A glycine in a surface loop, flanked by an arginine and a leucine, lay at the centre of the modelled binding site on the target, an archaeal KTSC domain-containing protein. The binder was an antibody Fv. All structures and effects on binding came from computational prediction, and none was measured.

Target sequence: MAKVKMVSVESSNIEAVGYDEQKEELFIEFKNKGENTTYKYRGVPSKKYDSMVKADSVGRFFHKHIRGLYTFKKLRNE

Starting design: VH: EVQLVESGGGLVQPGGSLRLSCAASGFTYDFFEAHWVRQAPGKGLEWVAYILTDEDLIYYADSVKGRFTISADTSKNTAYLQMNSLRAEDTAVYYCARDFEPDEDDDGYKSYWGQGTLVTVSS VL: DIQMTQSPSSLSASVGDRVTITCRASQSIDNPVAWYQQKPGKAPKLLIYSFSNLASGVPSRFSGSRSGTDFTLTISSLQPEDFATYYCQQYGLFTGLTFGQGTKVEIK

Predicted starting complex, target first:
Amino acid sequence: MAKVKMVSVESSNIEAVGYDEQKEELFIEFKNKGENTTYKYRGVPSKKYDSMVKADSVGRFFHKHIRGLYTFKKLRNE
Amino acid sequence: EVQLVESGGGLVQPGGSLRLSCAASGFTYDFFEAHWVRQAPGKGLEWVAYILTDEDLIYYADSVKGRFTISADTSKNTAYLQMNSLRAEDTAVYYCARDFEPDEDDDGYKSYWGQGTLVTVSS
Amino acid sequence: DIQMTQSPSSLSASVGDRVTITCRASQSIDNPVAWYQQKPGKAPKLLIYSFSNLASGVPSRFSGSRSGTDFTLTISSLQPEDFATYYCQQYGLFTGLTFGQGTKVEIK
Repeated sequence: MAKVKMVSVESSNIEAVGYDEQKEELFIEFKNKGENTTYKYRGVPSKKYDSMVKADSVGRFFHKHIRGLYTFKKLRNE
Repeated sequence: EVQLVESGGGLVQPGGSLRLSCAASGFTYDFFEAHWVRQAPGKGLEWVAYILTDEDLIYYADSVKGRFTISADTSKNTAYLQMNSLRAEDTAVYYCARDFEPDEDDDGYKSYWGQGTLVTVSS
Repeated sequence: DIQMTQSPSSLSASVGDRVTITCRASQSIDNPVAWYQQKPGKAPKLLIYSFSNLASGVPSRFSGSRSGTDFTLTISSLQPEDFATYYCQQYGLFTGLTFGQGTKVEIK
């Protein structure tokens, strides 16, 4: 369960993002055909999150700057 | 169950054209990218092209710019590589791949590669 | 274009040996680096992403590191299934993707 505020975004694949500044953890809720899936990315600097939420495309930012760069955990429905 | 299958390889004369296909199946998540990577017989890997259809990102290696075109048909979950003005040095096994796919049962990434399709450019 | 130069191009080793493979970028880059393993007749398999992170299912005997423009893959205790060819790759979307020329690890 994410203890962070999730902010809705305009994206074909991403429903919402959130950030835990103390733990440097980025939360991304992806749109799915059924149940949405949330991923927690570790070690993401707060400046990276700030840039993501200001980006012209949050989806493009994810693919360019997050995906494949940070370890992550798939959060299960709890 | 996740599969990438290349097709369309064959023998072609220099200056000729071929269209390769990469059909994806078994993904429950609409993953919007493909790479083409080639390997000449007995040689190393050479990246060729990349597409991310959802974000309109397309990139090519310098060795193929202007001759190759990557595209995709999202309704068929298939990527294509149109190869024109083929040269002998384009002879290779062509792989399609998806990198950095989250593993369903693990907190890590996997990559998925097809079996490859052979393109031979010979006079 | 960024060039990735691997060394050595081949090596012979015994089971249990510590193996180190180096990849050098032609210029300073911030792009991430991955490592792939390829066995004859097979497609490559991802081992390491973003310099040092293990891909799913990859044994902990594999590790990756970075020092400046030098990137290193280490196998701490070589196993029979590790005899293969290894490739580094830089994969920044803005600069294209570039593989090293490969390092073949053979049975001594």

Binder residues carry the prefix H: (heavy chain) or L: (light chain), and target residues have none. Numbering is sequential along each chain, not by an antibody scheme.

In the starting model, H:Tyr109 and L:Tyr91 hydrogen-bonded to the backbone of that glycine, Gly68, and H:Glu33 formed a salt bridge with Arg67. CDR-H2 met the helix bearing Arg60 and His63, while CDR-H3 reached the strand from Phe72 to Lys74. Each candidate was built on, and compared with, the best design so far.

The first candidate combined H:L57F and H:D107Y, and predicted binding was greatly diminished. H:Leu57 had rested against Arg60, while H:Asp107 had paired with Lys73 and hydrogen-bonded to the Lys74 backbone. No reliable pose emerged, so the effects of added bulk and lost charge could not be separated.

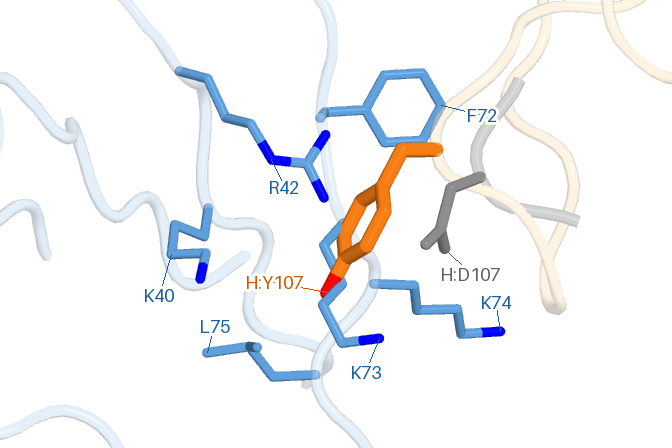
H:D107Y is overlaid on the earlier pose near Lys73 and Lys74, with the old side chain gray, the new one orange and target residues blue. Only one of the repeated predictions is pictured each time, with dashes for its possible hydrogen bonds; the text goes by what most predictions agree on, which may be fewer bonds.

Introducing L:N53D gave much looser predicted binding. The CDR-L2 asparagine had lain against Thr71, and the variant could not be placed with confidence. Aspartate is similar in shape, so its charge or the loss of the amide donor was the likely cause.

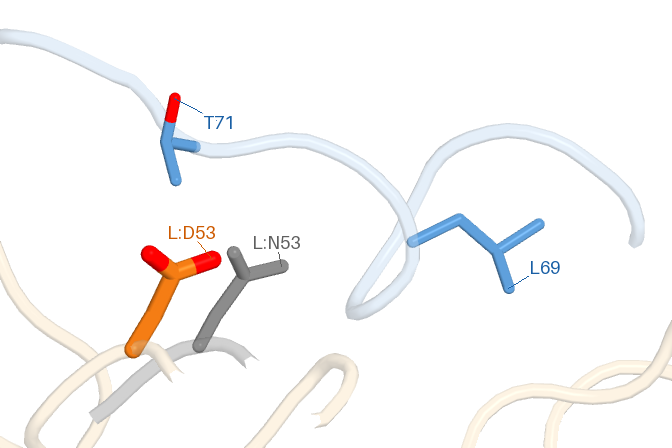
L:N53D is shown beside Leu69 and Thr71.

The framework swap L:Y49V was judged a large loss for predicted binding. The tyrosine had covered Gly68, and no dependable pose remained without it. Glycine leaves its backbone exposed to a flat ring, and valine was probably too short to substitute.

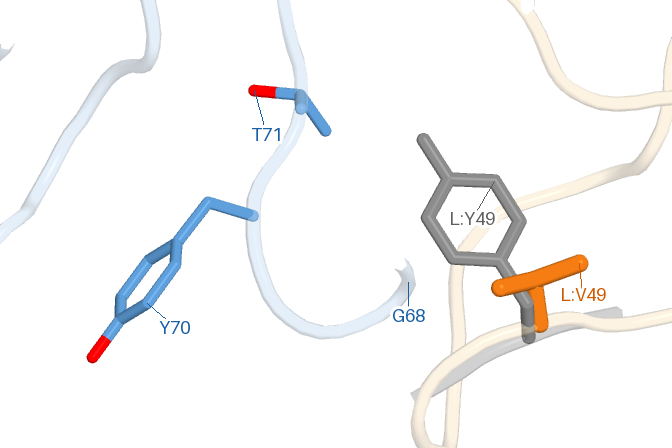
L:Y49V is shown with Gly68, Tyr70 and Thr71.

The next candidate carried H:Y109I and L:S50T, which badly hurt predicted binding. H:Tyr109 had touched Gly68 and Phe72, and L:Ser50 had touched Leu69, each also hydrogen-bonding to the loop backbone. The new pose was too uncertain to show which swap mattered.

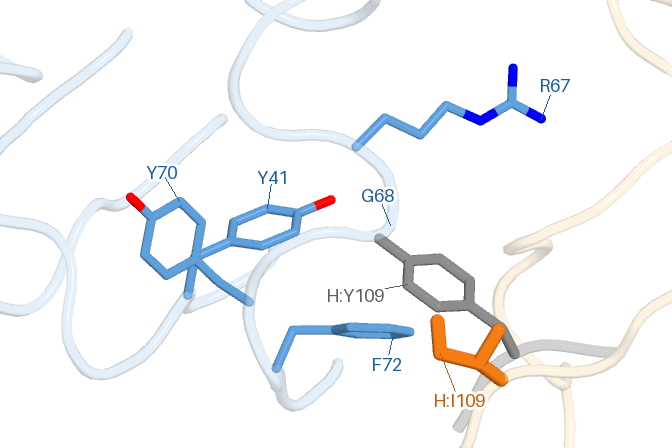
H:Y109I is shown near Arg67, Gly68 and Phe72.

When H:F100M was examined in CDR-H3, predicted binding was enhanced. Methionine kept the backbone hydrogen bond to Arg67 and the contact with Gly68, but gave up packing on Arg67. These contacts did not explain the gain, although a flexible chain may have fitted more easily than a ring. The swap was carried forward.

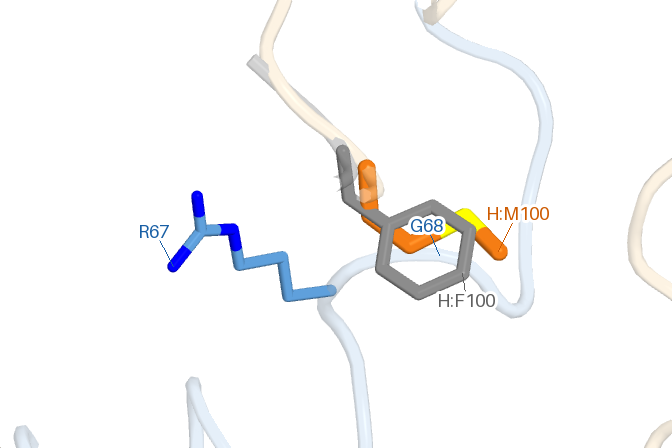
H:F100M is shown against Arg67 and Gly68.

Adding H:Y29R and H:D30N in CDR-H1 led to tighter predicted binding. The original residues had scarcely engaged the target. H:Arg29 now lay against Phe30, and H:Asn30 contacted Lys31 and Asn32 while hydrogen-bonding to the backbones of Lys31 and Lys33. H:Thr28 also gained a backbone bond to Lys33. The pair apparently extended the interface onto this loop, and both were kept.

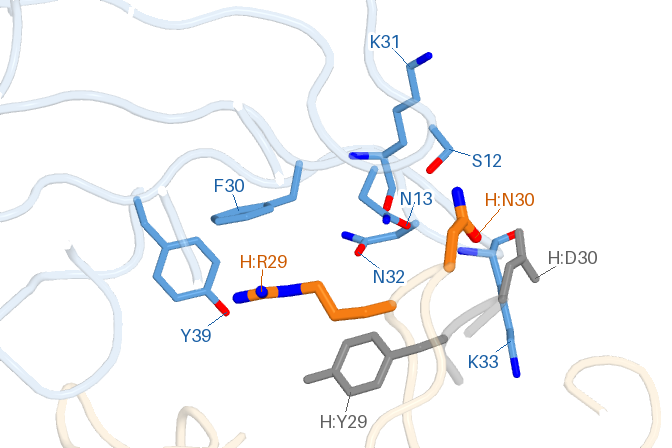
H:Y29R and H:D30N are shown with Phe30, Lys31, Asn32 and Lys33.

H:G108D with L:F94L was rated about neutral for predicted binding. Position H:108 only grazed Phe72 with either residue, and L:Leu94 retained contact with Lys64 but not His65. New hydrogen bonds to Tyr39 and Lys74 may have offset the loss of the salt bridge between H:Asp107 and Lys73. Neither swap was adopted.

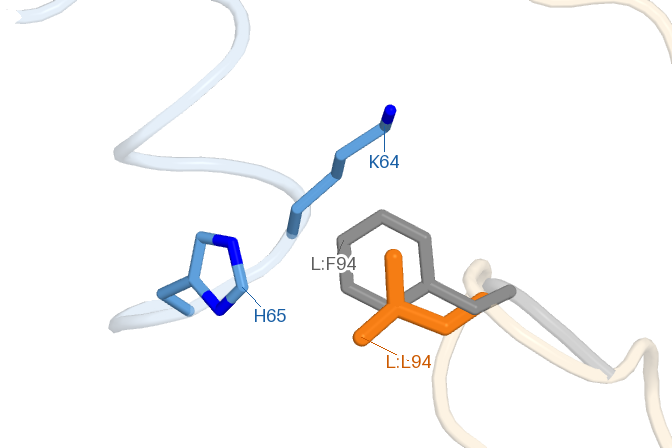
L:F94L is shown beside Lys64 and His65.

H:Y109V and L:Y91W came next, and they sharply weakened predicted binding. Both tyrosines had touched Gly68 and hydrogen-bonded to its backbone, whereas valine reached only Phe72 and tryptophan lay against Arg67. H:Met100 also lost its bond to Arg67. Releasing the central loop plausibly explained the decline, though neither swap was isolated.

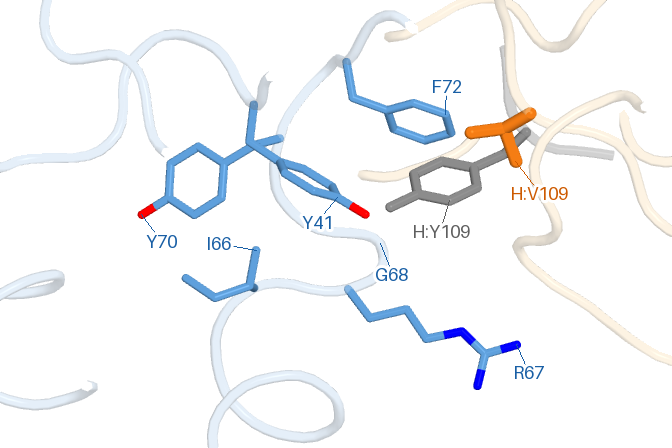
H:Y109V is shown with Arg67, Gly68 and Phe72.

H:D107F was examined alone and greatly diminished predicted binding. Phenylalanine still touched Lys73 but formed neither the salt bridge nor the hydrogen bond to the Lys74 backbone, and a new salt bridge from H:Glu104 to Lys74 did not compensate. Together with the earlier tyrosine variant, this suggested that the lysine-bearing strand suited a small polar partner better than a ring.

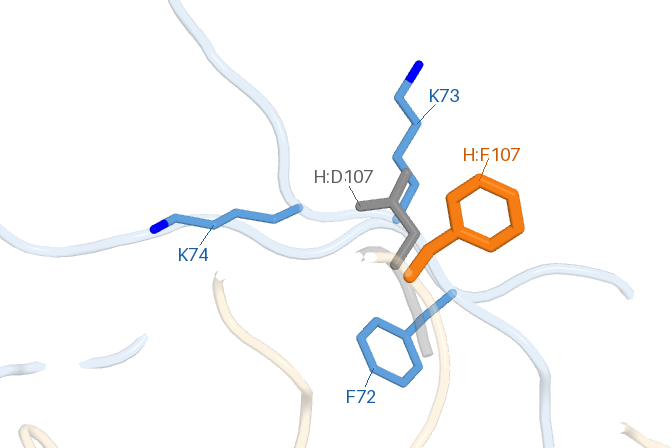
H:D107F is shown along Phe72, Lys73 and Lys74.

With H:E104P and H:G108S introduced, predicted binding tightened. H:Glu104 had made no stable contact in the preceding model, whereas the backbones of H:Pro104, H:Asp103 and H:Asp106 now hydrogen-bonded to Lys74. Serine, like glycine, only brushed Phe72, and some CDR-H1 contacts with Asn32 and Lys33 lapsed. Proline may have steadied CDR-H3, but the gain belonged to the pair, and both were retained.

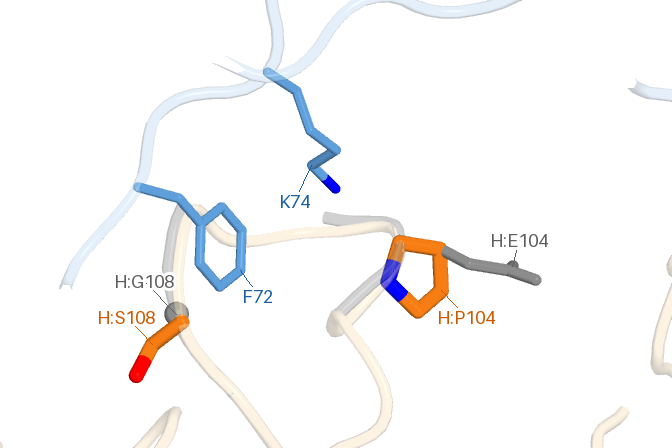
H:E104P and H:G108S are shown near Phe72 and Lys74.

H:P102G counted as a loss for predicted binding. The proline had nestled against Tyr39 and Phe72, while glycine made only glancing contact with Phe72. The swap probably cost both nonpolar surface and loop rigidity.

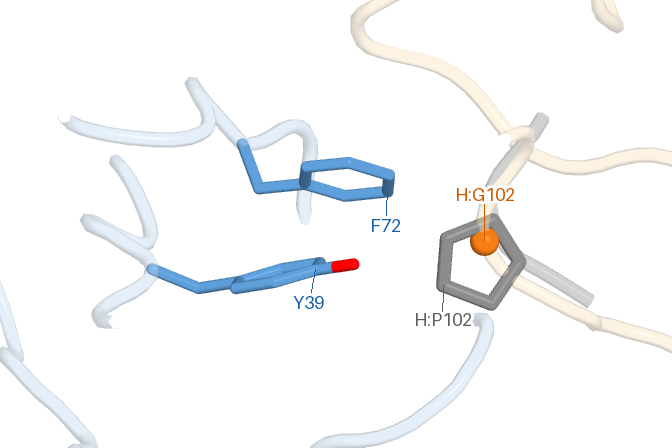
H:P102G is shown facing Tyr39 and Phe72.

A further candidate paired H:F31N with H:M100L and left predicted binding essentially unchanged. Asparagine kept the contact with Asn13 and added a hydrogen bond to His63. Leucine lay against Arg67 and Gly68 but lacked the backbone bond to Arg67. Gains and losses may have balanced, and the best design so far stood.

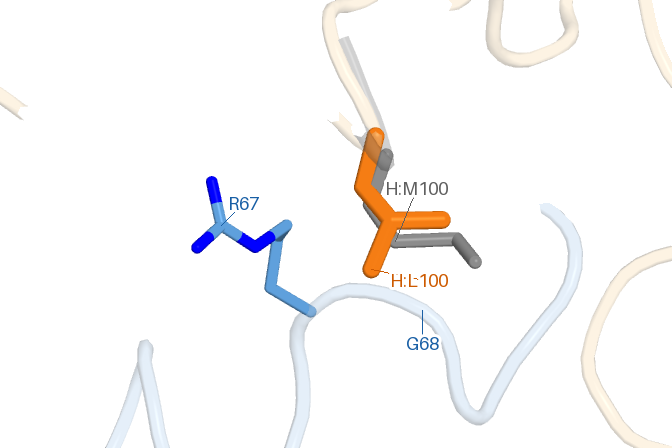
H:M100L is shown against Arg67 and Gly68.

H:F31Y and H:D99L were examined together, and predicted binding was enhanced. Tyrosine reached His63 as well as Asn13, while H:Leu99 gave up the backbone hydrogen bond that aspartate had made to Arg67. Nearby, H:Thr28 regained its bond to Lys33, and H:Arg29 engaged Phe30 and Asn32. Better seating of CDR-H1 was a plausible cause, though not assignable to either swap. Both were carried forward.

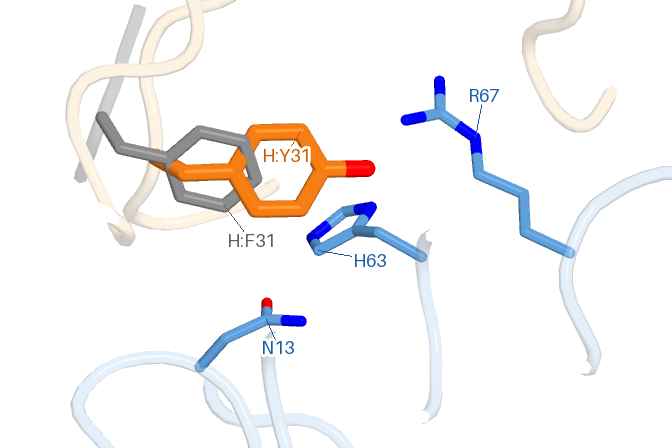
H:F31Y is shown with Asn13, His63 and Arg67.

Introducing H:Y31N with H:M100A produced far looser predicted binding. Asparagine touched Asn13 but not His63, and alanine kept the backbone bond to Arg67 but no longer reached Gly68. Neighbouring CDR-H1 contacts also fell away. Asparagine had been tolerated alongside H:Leu100, so the short alanine was suspect, although the backgrounds differed.

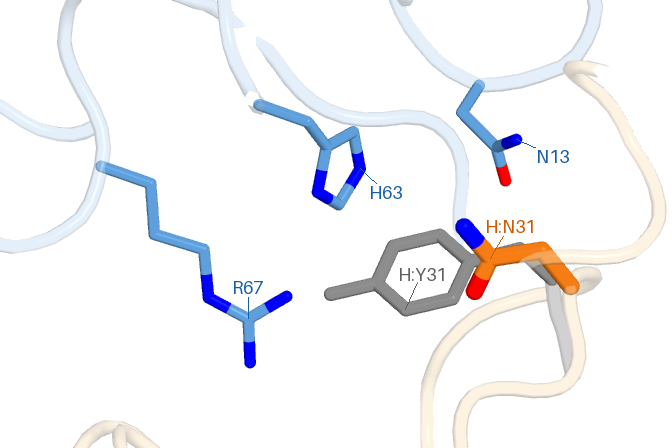
H:Y31N is shown with Asn13, His63 and Arg67.

The combination of H:R29G and H:D105S was judged a setback for predicted binding. The arginine had lain against Phe30 and Tyr39 and hydrogen-bonded to Asn32 and Tyr39. Glycine held none of these, and its neighbours lost their bonds to Lys33. H:Asp105 had only skimmed Lys74, making removal of the arginine the likelier cause.

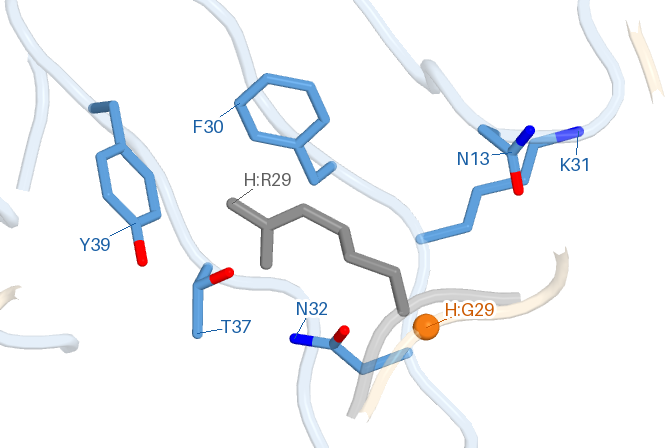
H:R29G is shown near Phe30, Asn32 and Tyr39.

H:Y109T was paired with L:F94L, which severely hurt predicted binding. Threonine lost both the packing and the hydrogen bond at Gly68 and hardly reached Phe72, while leucine still touched Lys64. Since L:F94L had appeared in a neutral candidate, the evidence pointed to H:Y109T, whose hydroxyl presumably sat on too short a side chain.

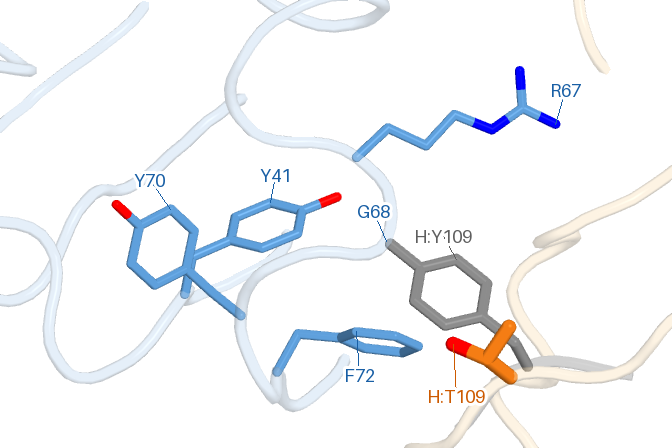
H:Y109T is shown near Arg67, Gly68 and Phe72.

The best design overall carried H:Y29R, H:D30N, H:F31Y, H:D99L, H:F100M, H:E104P and H:G108S, with the light chain unchanged. Its interface was modelled with confidence, and its predicted binding was far better than that of the starting design.

Final design: VH: EVQLVESGGGLVQPGGSLRLSCAASGFTRNYFEAHWVRQAPGKGLEWVAYILTDEDLIYYADSVKGRFTISADTSKNTAYLQMNSLRAEDTAVYYCARLMEPDPDDDSYKSYWGQGTLVTVSS VL: DIQMTQSPSSLSASVGDRVTITCRASQSIDNPVAWYQQKPGKAPKLLIYSFSNLASGVPSRFSGSRSGTDFTLTISSLQPEDFATYYCQQYGLFTGLTFGQGTKVEIK

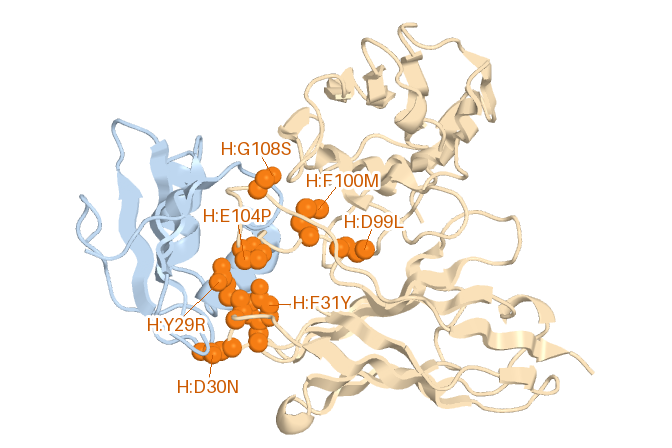
The final complex is shown with the target pale blue, the binder pale orange and side chains that differ from the start as orange spheres.

The predictions favored a binder that enclosed the Gly68 loop with tyrosines at H:109, L:49 and L:91, combining flat packing surfaces with hydrogen bonds to the target backbone from H:109 and L:91. A medium-sized nonpolar residue, preferably methionine, suited H:100, and neutral asparagine suited L:53 beside Thr71. Glutamates at H:33 and H:101 paired with Arg67 in the final model, though neither was varied.

Around this core, the models favored aspartate at H:107 against Lys73 and Lys74, proline at H:102 against Tyr39, and the H:Pro104 and H:Ser108 pair in CDR-H3. In CDR-H1 they favored a long arginine at H:29 across Phe30 and Tyr39, asparagine at H:30 for the Lys33 backbone, and tyrosine at H:31 between Asn13 and His63. They argued against short, branched replacements for H:Tyr109 or L:Tyr49, aromatic rings at H:107, aspartate at L:53 and glycine at H:102, and less directly against glycine at H:29 or alanine at H:100.